# Side-chain preferences at an acidic, helical site on a DjlA N-terminal domain

A lone phenylalanine sits among aliphatic and acidic side chains on one helical face of the target, a co-chaperone DjlA N-terminal domain-containing protein from Verrucomicrobiaceae. An 88-residue minibinder directed at this face was mutated, and each mutant was compared with the incumbent, the best design to that point. All structures and effects on binding came from computational prediction, not laboratory measurement.

Target sequence: MTDHLASALLAAVSYIERRDVSEEIADEDVRVLEEIFHHLHLCSEAERECIRECARIVATQVTDARHRQSLSAVIENLDP

Starting binder: SKEEIAERLRKLRDKYVEMVEEERARKLVREKIEEYVRVVEEGDKGAAKRAIADFMRLVDAVRPYVPAYRRMALLLLKKRLARIMADV

The predicted pose of the binder on its target:
């Protein structure tokens, strides 16, 4: 089952994590990622598992190693 | 310049130390990073790169003591450390 909301979230999070930006923009990106993961850790465990499973599926579809590594980092950082 | 590199590291020190919850761990992390910054200010390029690598290892070592919602941000901080090392 593909969750399009989870897929959209993963695309945005992984893009922010992978991009190469100035230190000023990187400071903003840190704040944004912390806010996103703050909400994700307030979700139920079932909701987090849904996102992790979606990340695993997307990881089989992407060809870029950095993108795959980024998705793995998301999975790790949704574990309690 | 050494001064610019040190200032960039001090900014990261402040962000990283703030992420560590436990007060004793926070103090130890701050003290270790301050030593790395002194090595950058006083040492040659090789010593400075080793100090920054030690800073990166410290980030990995204290990750379990950082709240879960902030751990993704640690990856961004490590990438900035790698960039600073490259600028040495």
């Amino acid at each position: 089952m593909t969750d399009h909301l989870a897929s959209a979230l993963l695309a945005a999070v992984s893009y922010i994590e992978r991009r190469d930006v100035s230190e000023e923009i990187a400071d903003e990106d840190v704040r944004v990622l912390e806010e996103i993961f703050h909400h994700l850790h307030l979700c139920s465990e079932a909701e987090r598992e849904c996102i992790r499973e979606c990340a695993r599926i997307v990881a089989t579809q992407v060809t870029d190693a950095r993108h795959r590594q980024s998705l793995s980092a998301v999975i790790e950082n949704l574990d309690p | 310049s050494k001064e610019e590199i040190a200032e960039r590291l001090r900014k990261l020190r402040d962000k990283y130390v703030e992420m560590v919850e436990e007060e004793r761990a926070r103090k130890l992390v701050r003290e270790k990073i301050e030593e790395y910054v002194r090595v950058v200010e006083e040492g040659d390029k090789g010593a400075a790169k080793r100090a920054i690598a030690d800073f990166m290892r410290l980030v990995d070592a204290v990750r379990p003591y950082v709240p879960a919602y902030r751990r993704m941000a640690l990856l961004l901080l490590k990438k900035r450390l790698a960039r600073i090392m490259a600028d040495v």

The binder initially engaged mainly through helix 4, where M72 lay against the target's F37 and its neighbours, and L76 against the target's V30 and L33. Basic residues on helices 1 and 4 paired with target carboxylates. Mutations always refer to the binder.

## 1. A68I

Swapping in A68I gave a stronger predicted binder, which became the incumbent. On helix 4, alanine had only grazed the target's H41 and N77, whereas isoleucine rested against H41, probably filling space the methyl group could not reach.

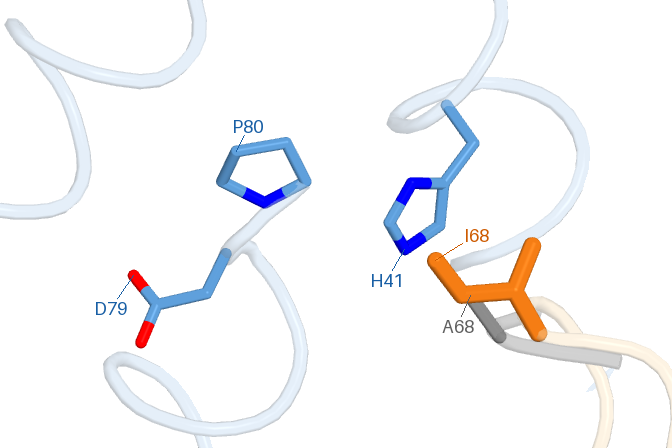
A68I near target H41, D79 and P80, with the old side chain gray, the new one orange and target residues blue. These views use one predicted model apiece and draw its polar contacts as dashes; the text follows the consensus of the predictions, so the two can differ.

## 2. M19L

M19L greatly weakened the predicted interaction. The helix 1 methionine had brushed the target's V30 and E34, and leucine brushed only E34. Binder M72 and A73 lost contact with target V74 and V30, respectively, though M72 gained other contacts. These shifts did not clearly explain so large a penalty.

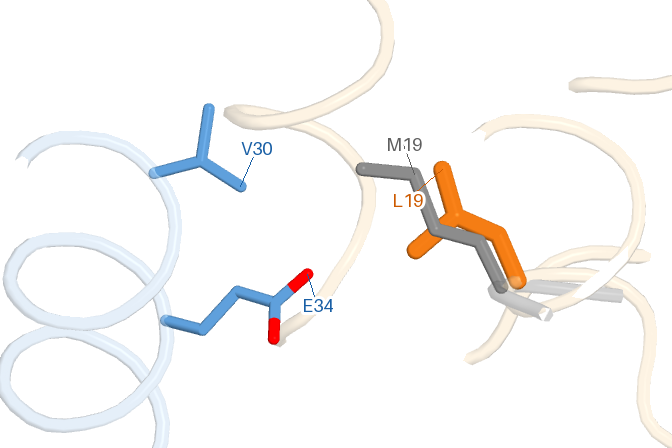
M19L beside target V30 and E34.

## 3. A73L

With A73L engineered in, the target was predicted to find the binder a much looser partner. This helix 4 position exchanged the target's V30 for E34, while binder K15 lost its salt bridge and R63 its hydrogen bond. Despite new contacts elsewhere, leucine seemed too bulky to let the helix sit as before.

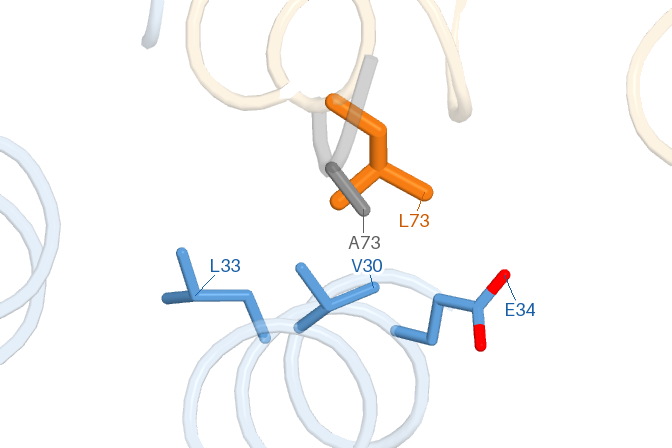
A73L with target V30, L33 and E34.

## 4. R83M

In the modelled complex, R83M was an affinity-reducing change. Arginine, late in helix 4, had formed a salt bridge with D20 in a target loop. Methionine only skimmed the adjacent V21, suggesting that length without charge was insufficient.

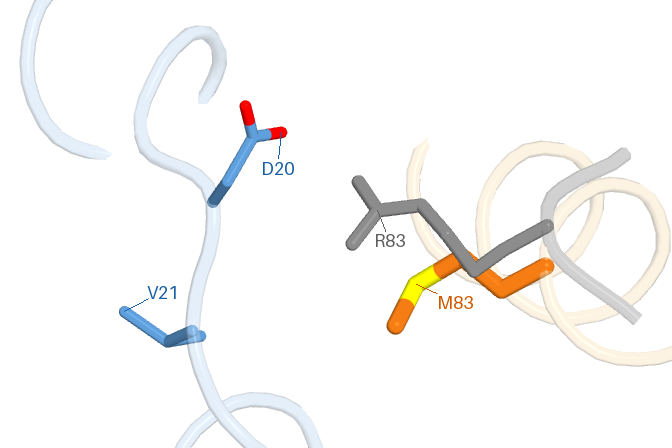
R83M near target D20 and V21.

## 5. R70E

Introducing R70E left a far weaker predicted binder. The helix 4 arginine had lain along the target's E34 and formed a salt bridge with it. The mutant could not be placed reliably on the target, plausibly because the two glutamates would repel.

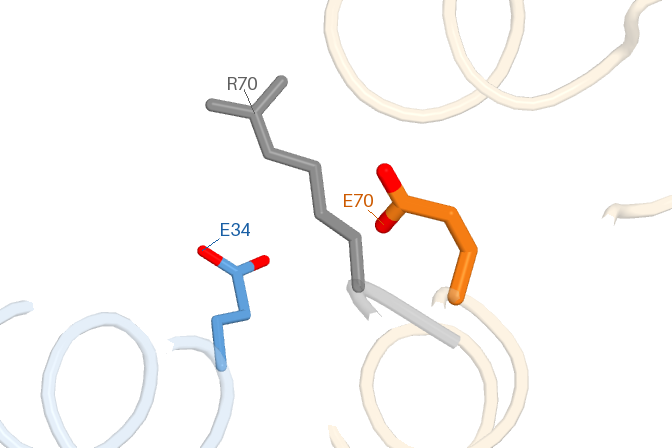
R70E and target E34.

## 6. Y69L

Y69L sharply weakened the computed interaction. The tyrosine on helix 4 had leaned against the target's F37 and H38. The leucine mutant had no dependable binding geometry, so the value of a broad, flat ring beside these aromatic residues remained an inference.

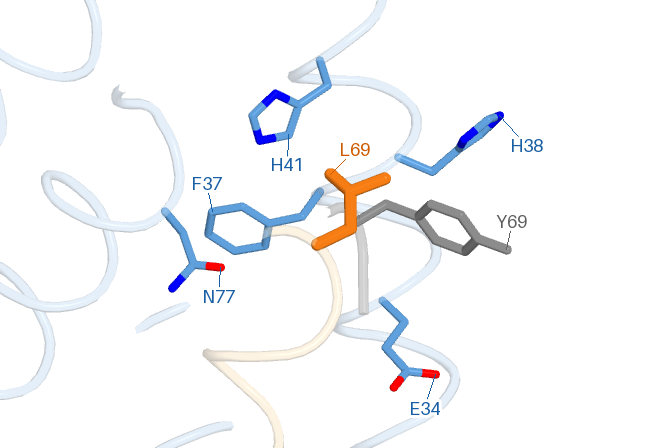
Y69L near target E34, F37, H38 and H41.

## 7. L75F

Carrying L75F, the binder was expected to be a looser partner. Phenylalanine kept this helix 4 position's contact with target E17 and also reached target A73. However, binder M72, A73 and L76 each lost a contact, and gains elsewhere apparently did not offset the disturbed packing.

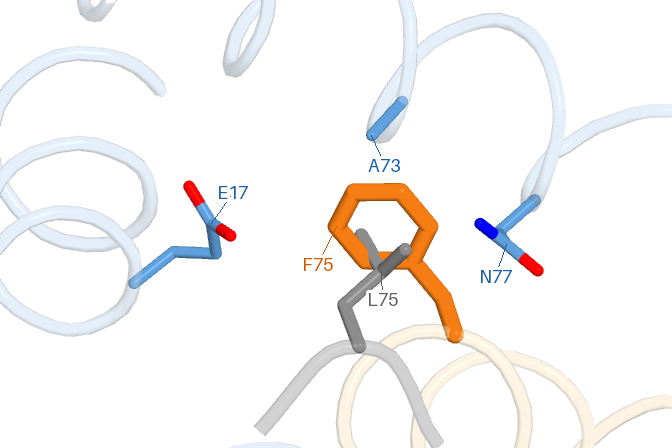
L75F with target E17, A73 and N77.

## 8. M19Y+R63H+Y69H

M19Y+R63H+Y69H markedly reduced predicted affinity. Y19 gained a hydrogen bond to the target's E34, H63 on helix 3 lost the one to target N77, and H69 stayed against target F37 and H38. Binder K15 also came close to the like-charged target R31. No single mutation could be blamed.

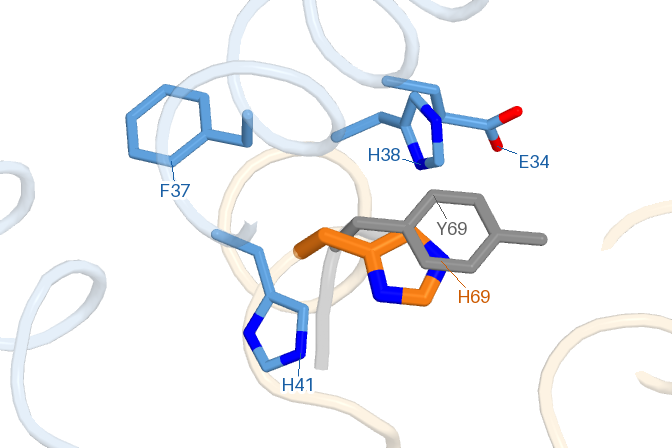
Y69H, one of the three mutations, near target E34, F37, H38 and H41.

## 9. R71S

Substituting R71S produced a much weaker predicted binder, with no trustworthy placement on the target. The helix 4 arginine had made only glancing contact with target N77, so its contacts did not account for the loss.

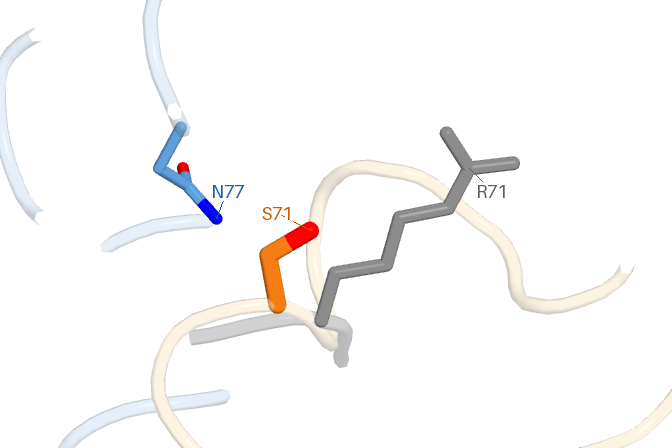
R71S near target N77.

## 10. K15L

K15L weakened the modelled interaction. Leucine on helix 1 gave up the salt bridge to target D27 and settled against target V30. Binder K11 took over D27 and binder E18 paired with target R31, but these substitutes evidently fell short.

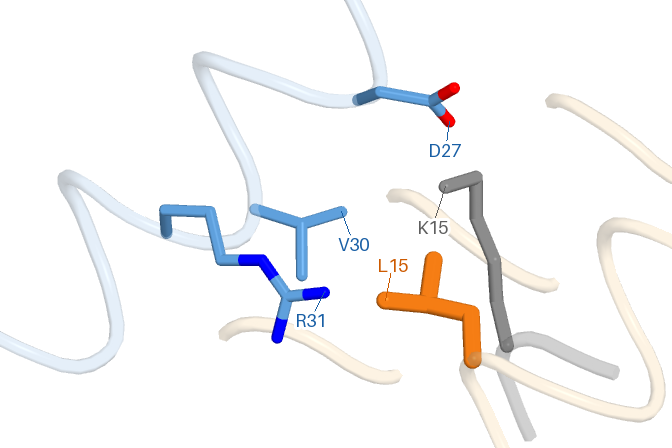
K15L with target D27, V30 and R31.

## 11. M72D

With M72D in place, the target was predicted to hold the binder more loosely. Methionine had nestled among the target's E17, F37, A73, V74 and N77. Aspartate lost the last two and brought negative charge close to E17, both likely costs in a partly hydrophobic pocket.

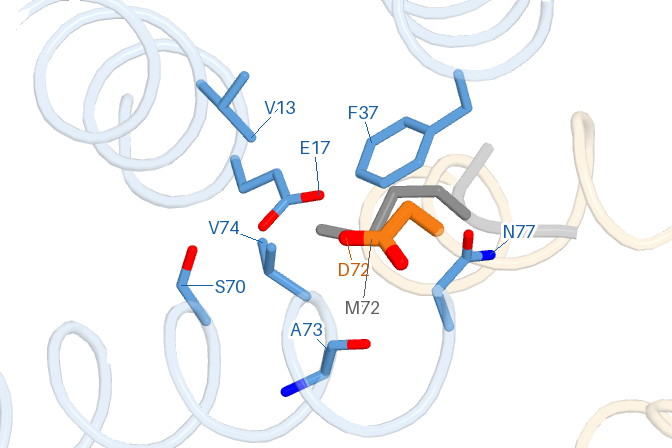
M72D among target E17, F37, A73, V74 and N77.

## 12. R70K

R70K was essentially affinity-neutral in the prediction, and the incumbent stood. Lysine still lay along the target's E34, although without the salt bridge. Together with R70E, this suggested that a long, positive side chain mattered more than that particular bond.

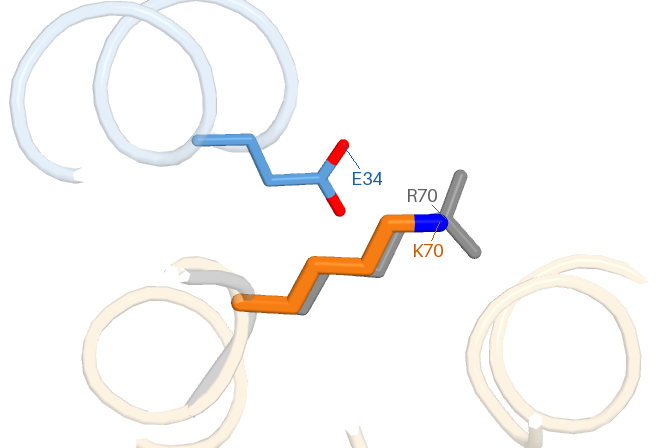
R70K and target E34.

## 13. R71W

Exchanging arginine for tryptophan in R71W gave a far weaker predicted binder. The ring likewise only grazed target N77, while binder R63 lost its hydrogen bond to that residue and L75 left target E17. With both small and large neutral replacements disfavored, positive charge near this acidic target may have mattered.

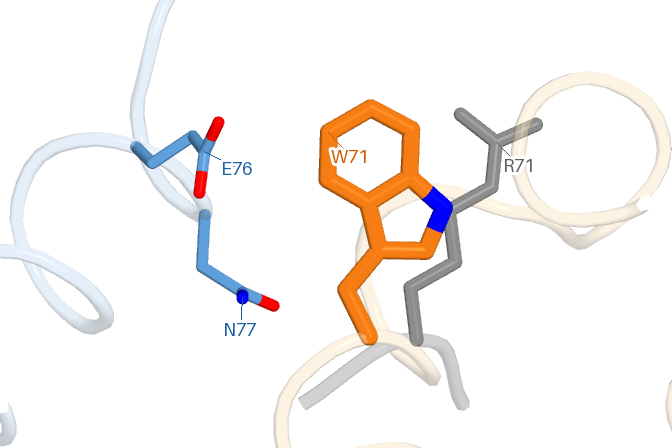
R71W near target E76 and N77.

## 14. K15N

K15N weakened the predicted interaction. Asparagine hydrogen-bonded to the target's D27 in place of the salt bridge. As with leucine, the result suggested that this aspartate was better served by a charged partner at position 15.

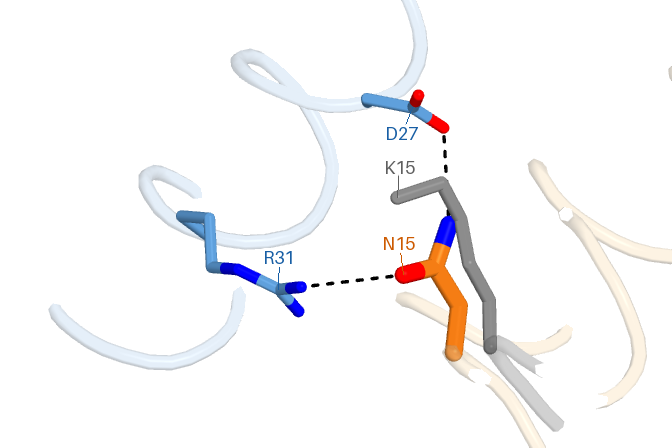
K15N with target D27 and R31.

## 15. R63K

Bearing R63K, the binder was predicted to be an essentially unchanged partner, and the mutation was not retained. Lysine on helix 3 only brushed target N77, so arginine's hydrogen bond to it appeared dispensable, at least when the charge was kept.

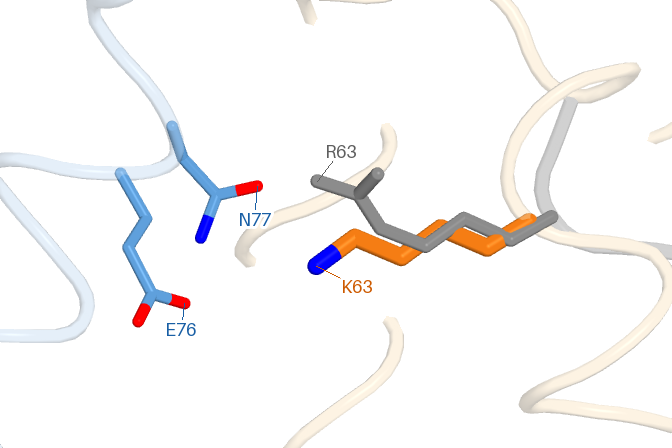
R63K near target E76 and N77.

## 16. R80A

R80A caused a large fall in computed affinity. The helix 4 arginine had stretched along the target's E23 and formed a salt bridge with D27. Alanine scarcely reached E23, and the combined loss of packing and charge was the probable cause.

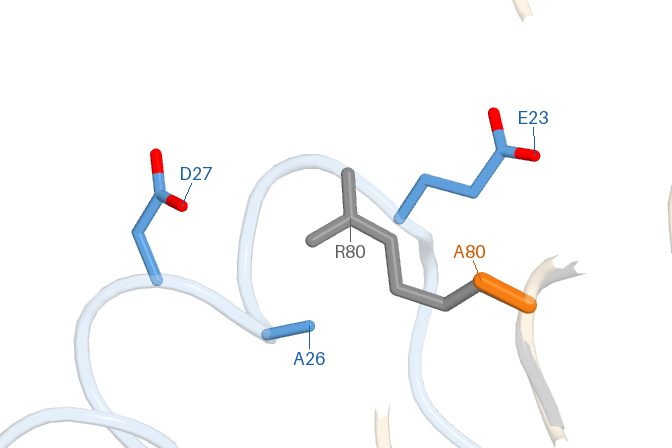
R80A with target E23, A26 and D27.

## 17. I68F+L75R+R80I

Swapping in I68F+L75R+R80I left a weaker predicted binder. F68 touched the target's P80 as well as H41, and R75 formed a salt bridge with target E17. I80 contacted target E23 and A26 but could not pair with D27. That loss may have outweighed the gains, although the effects could not be separated.

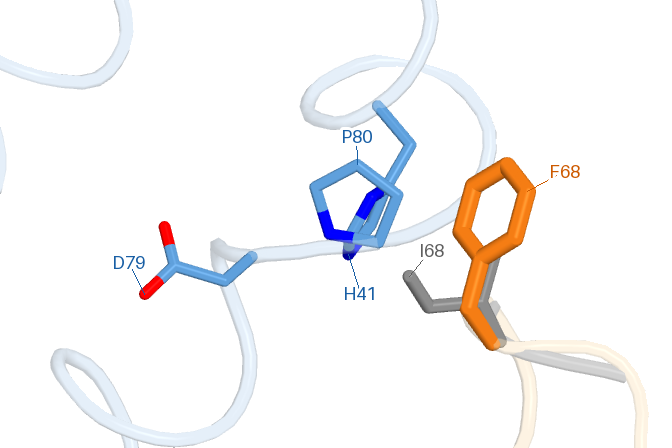
I68F, one of the three mutations, near target H41, D79 and P80.

## 18. M19R

M19R strengthened the predicted interaction, and this mutant, which retained A68I, became the incumbent. Where methionine had only skimmed the target, arginine formed a salt bridge with its E34, and binder A73 regained contact with the same glutamate. A long cation apparently supplied what leucine could not.

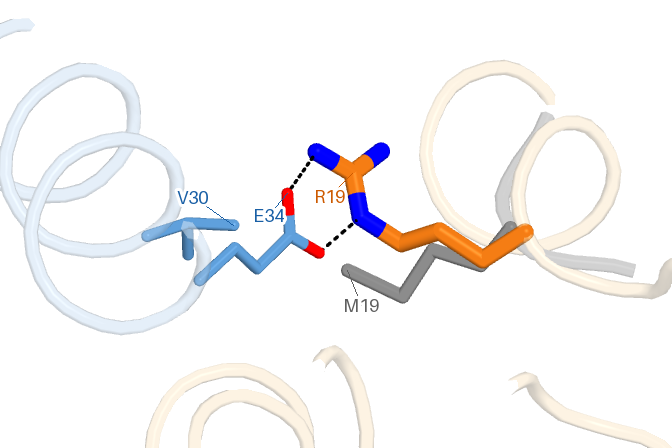
M19R beside target V30 and E34.

## 19. E7R+K27R+M56L

With E7R+K27R+M56L added, the target was predicted to find a tighter partner, which became the incumbent. These positions, on helices 1, 2 and 3, made no persistent target contact before or after. Elsewhere, binder K11 and K79 gained salt bridges to target D27 and E17, and L77 met target V30, although Y69 left target F37. The benefit was presumably indirect, perhaps through greater positive charge or altered helix packing, and could not be assigned to one mutation.

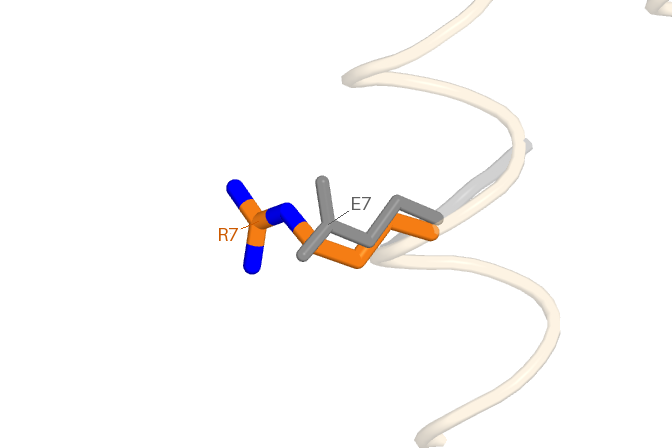
E7R, one of the three mutations, with no target residue close enough to be drawn.

## The final design and the preferences of the site

The best design combined E7R+M19R+K27R+M56L+A68I. It was predicted to bind far better than the starting design, through a confidently modelled interface.

Final binder: SKEEIARRLRKLRDKYVERVEEERARRLVREKIEEYVRVVEEGDKGAAKRAIADFLRLVDAVRPYVPIYRRMALLLLKKRLARIMADV

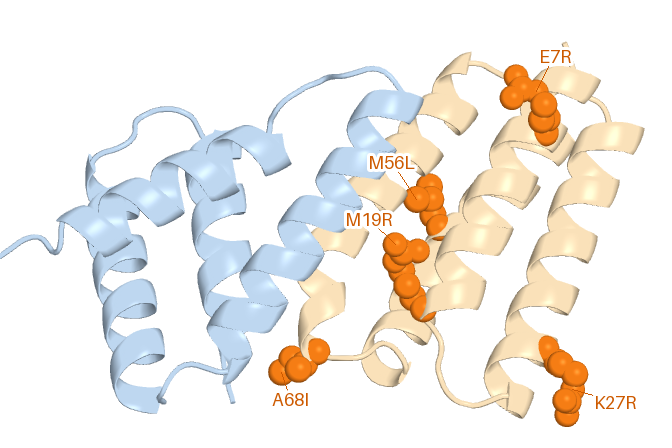
The final complex, with the target pale blue, the binder pale orange and side chains differing from the start as orange spheres.

The predictions favored a closely fitted, largely nonpolar face on binder helix 4. This meant isoleucine at 68 against target H41, tyrosine at 69 beside target H38, methionine at 72 in the pocket by target F37, a small residue at 73 over target V30, and leucine at 75. L76 also lay in this core but was never varied.

Around it, the predictions favored long, positive side chains on the binder: K15 and R80 for target D27, R83 for target D20, and R19 with arginine or lysine at 70 for target E34. Lysine served about as well as arginine at 63, and R71 was best retained despite its slight contact. The changes to avoid, by these predictions, were acidic residues at 70 or 72, added bulk at 73 or 75, leucine at 19 or 69, and neutral replacements at 15, 71, 80 or 83.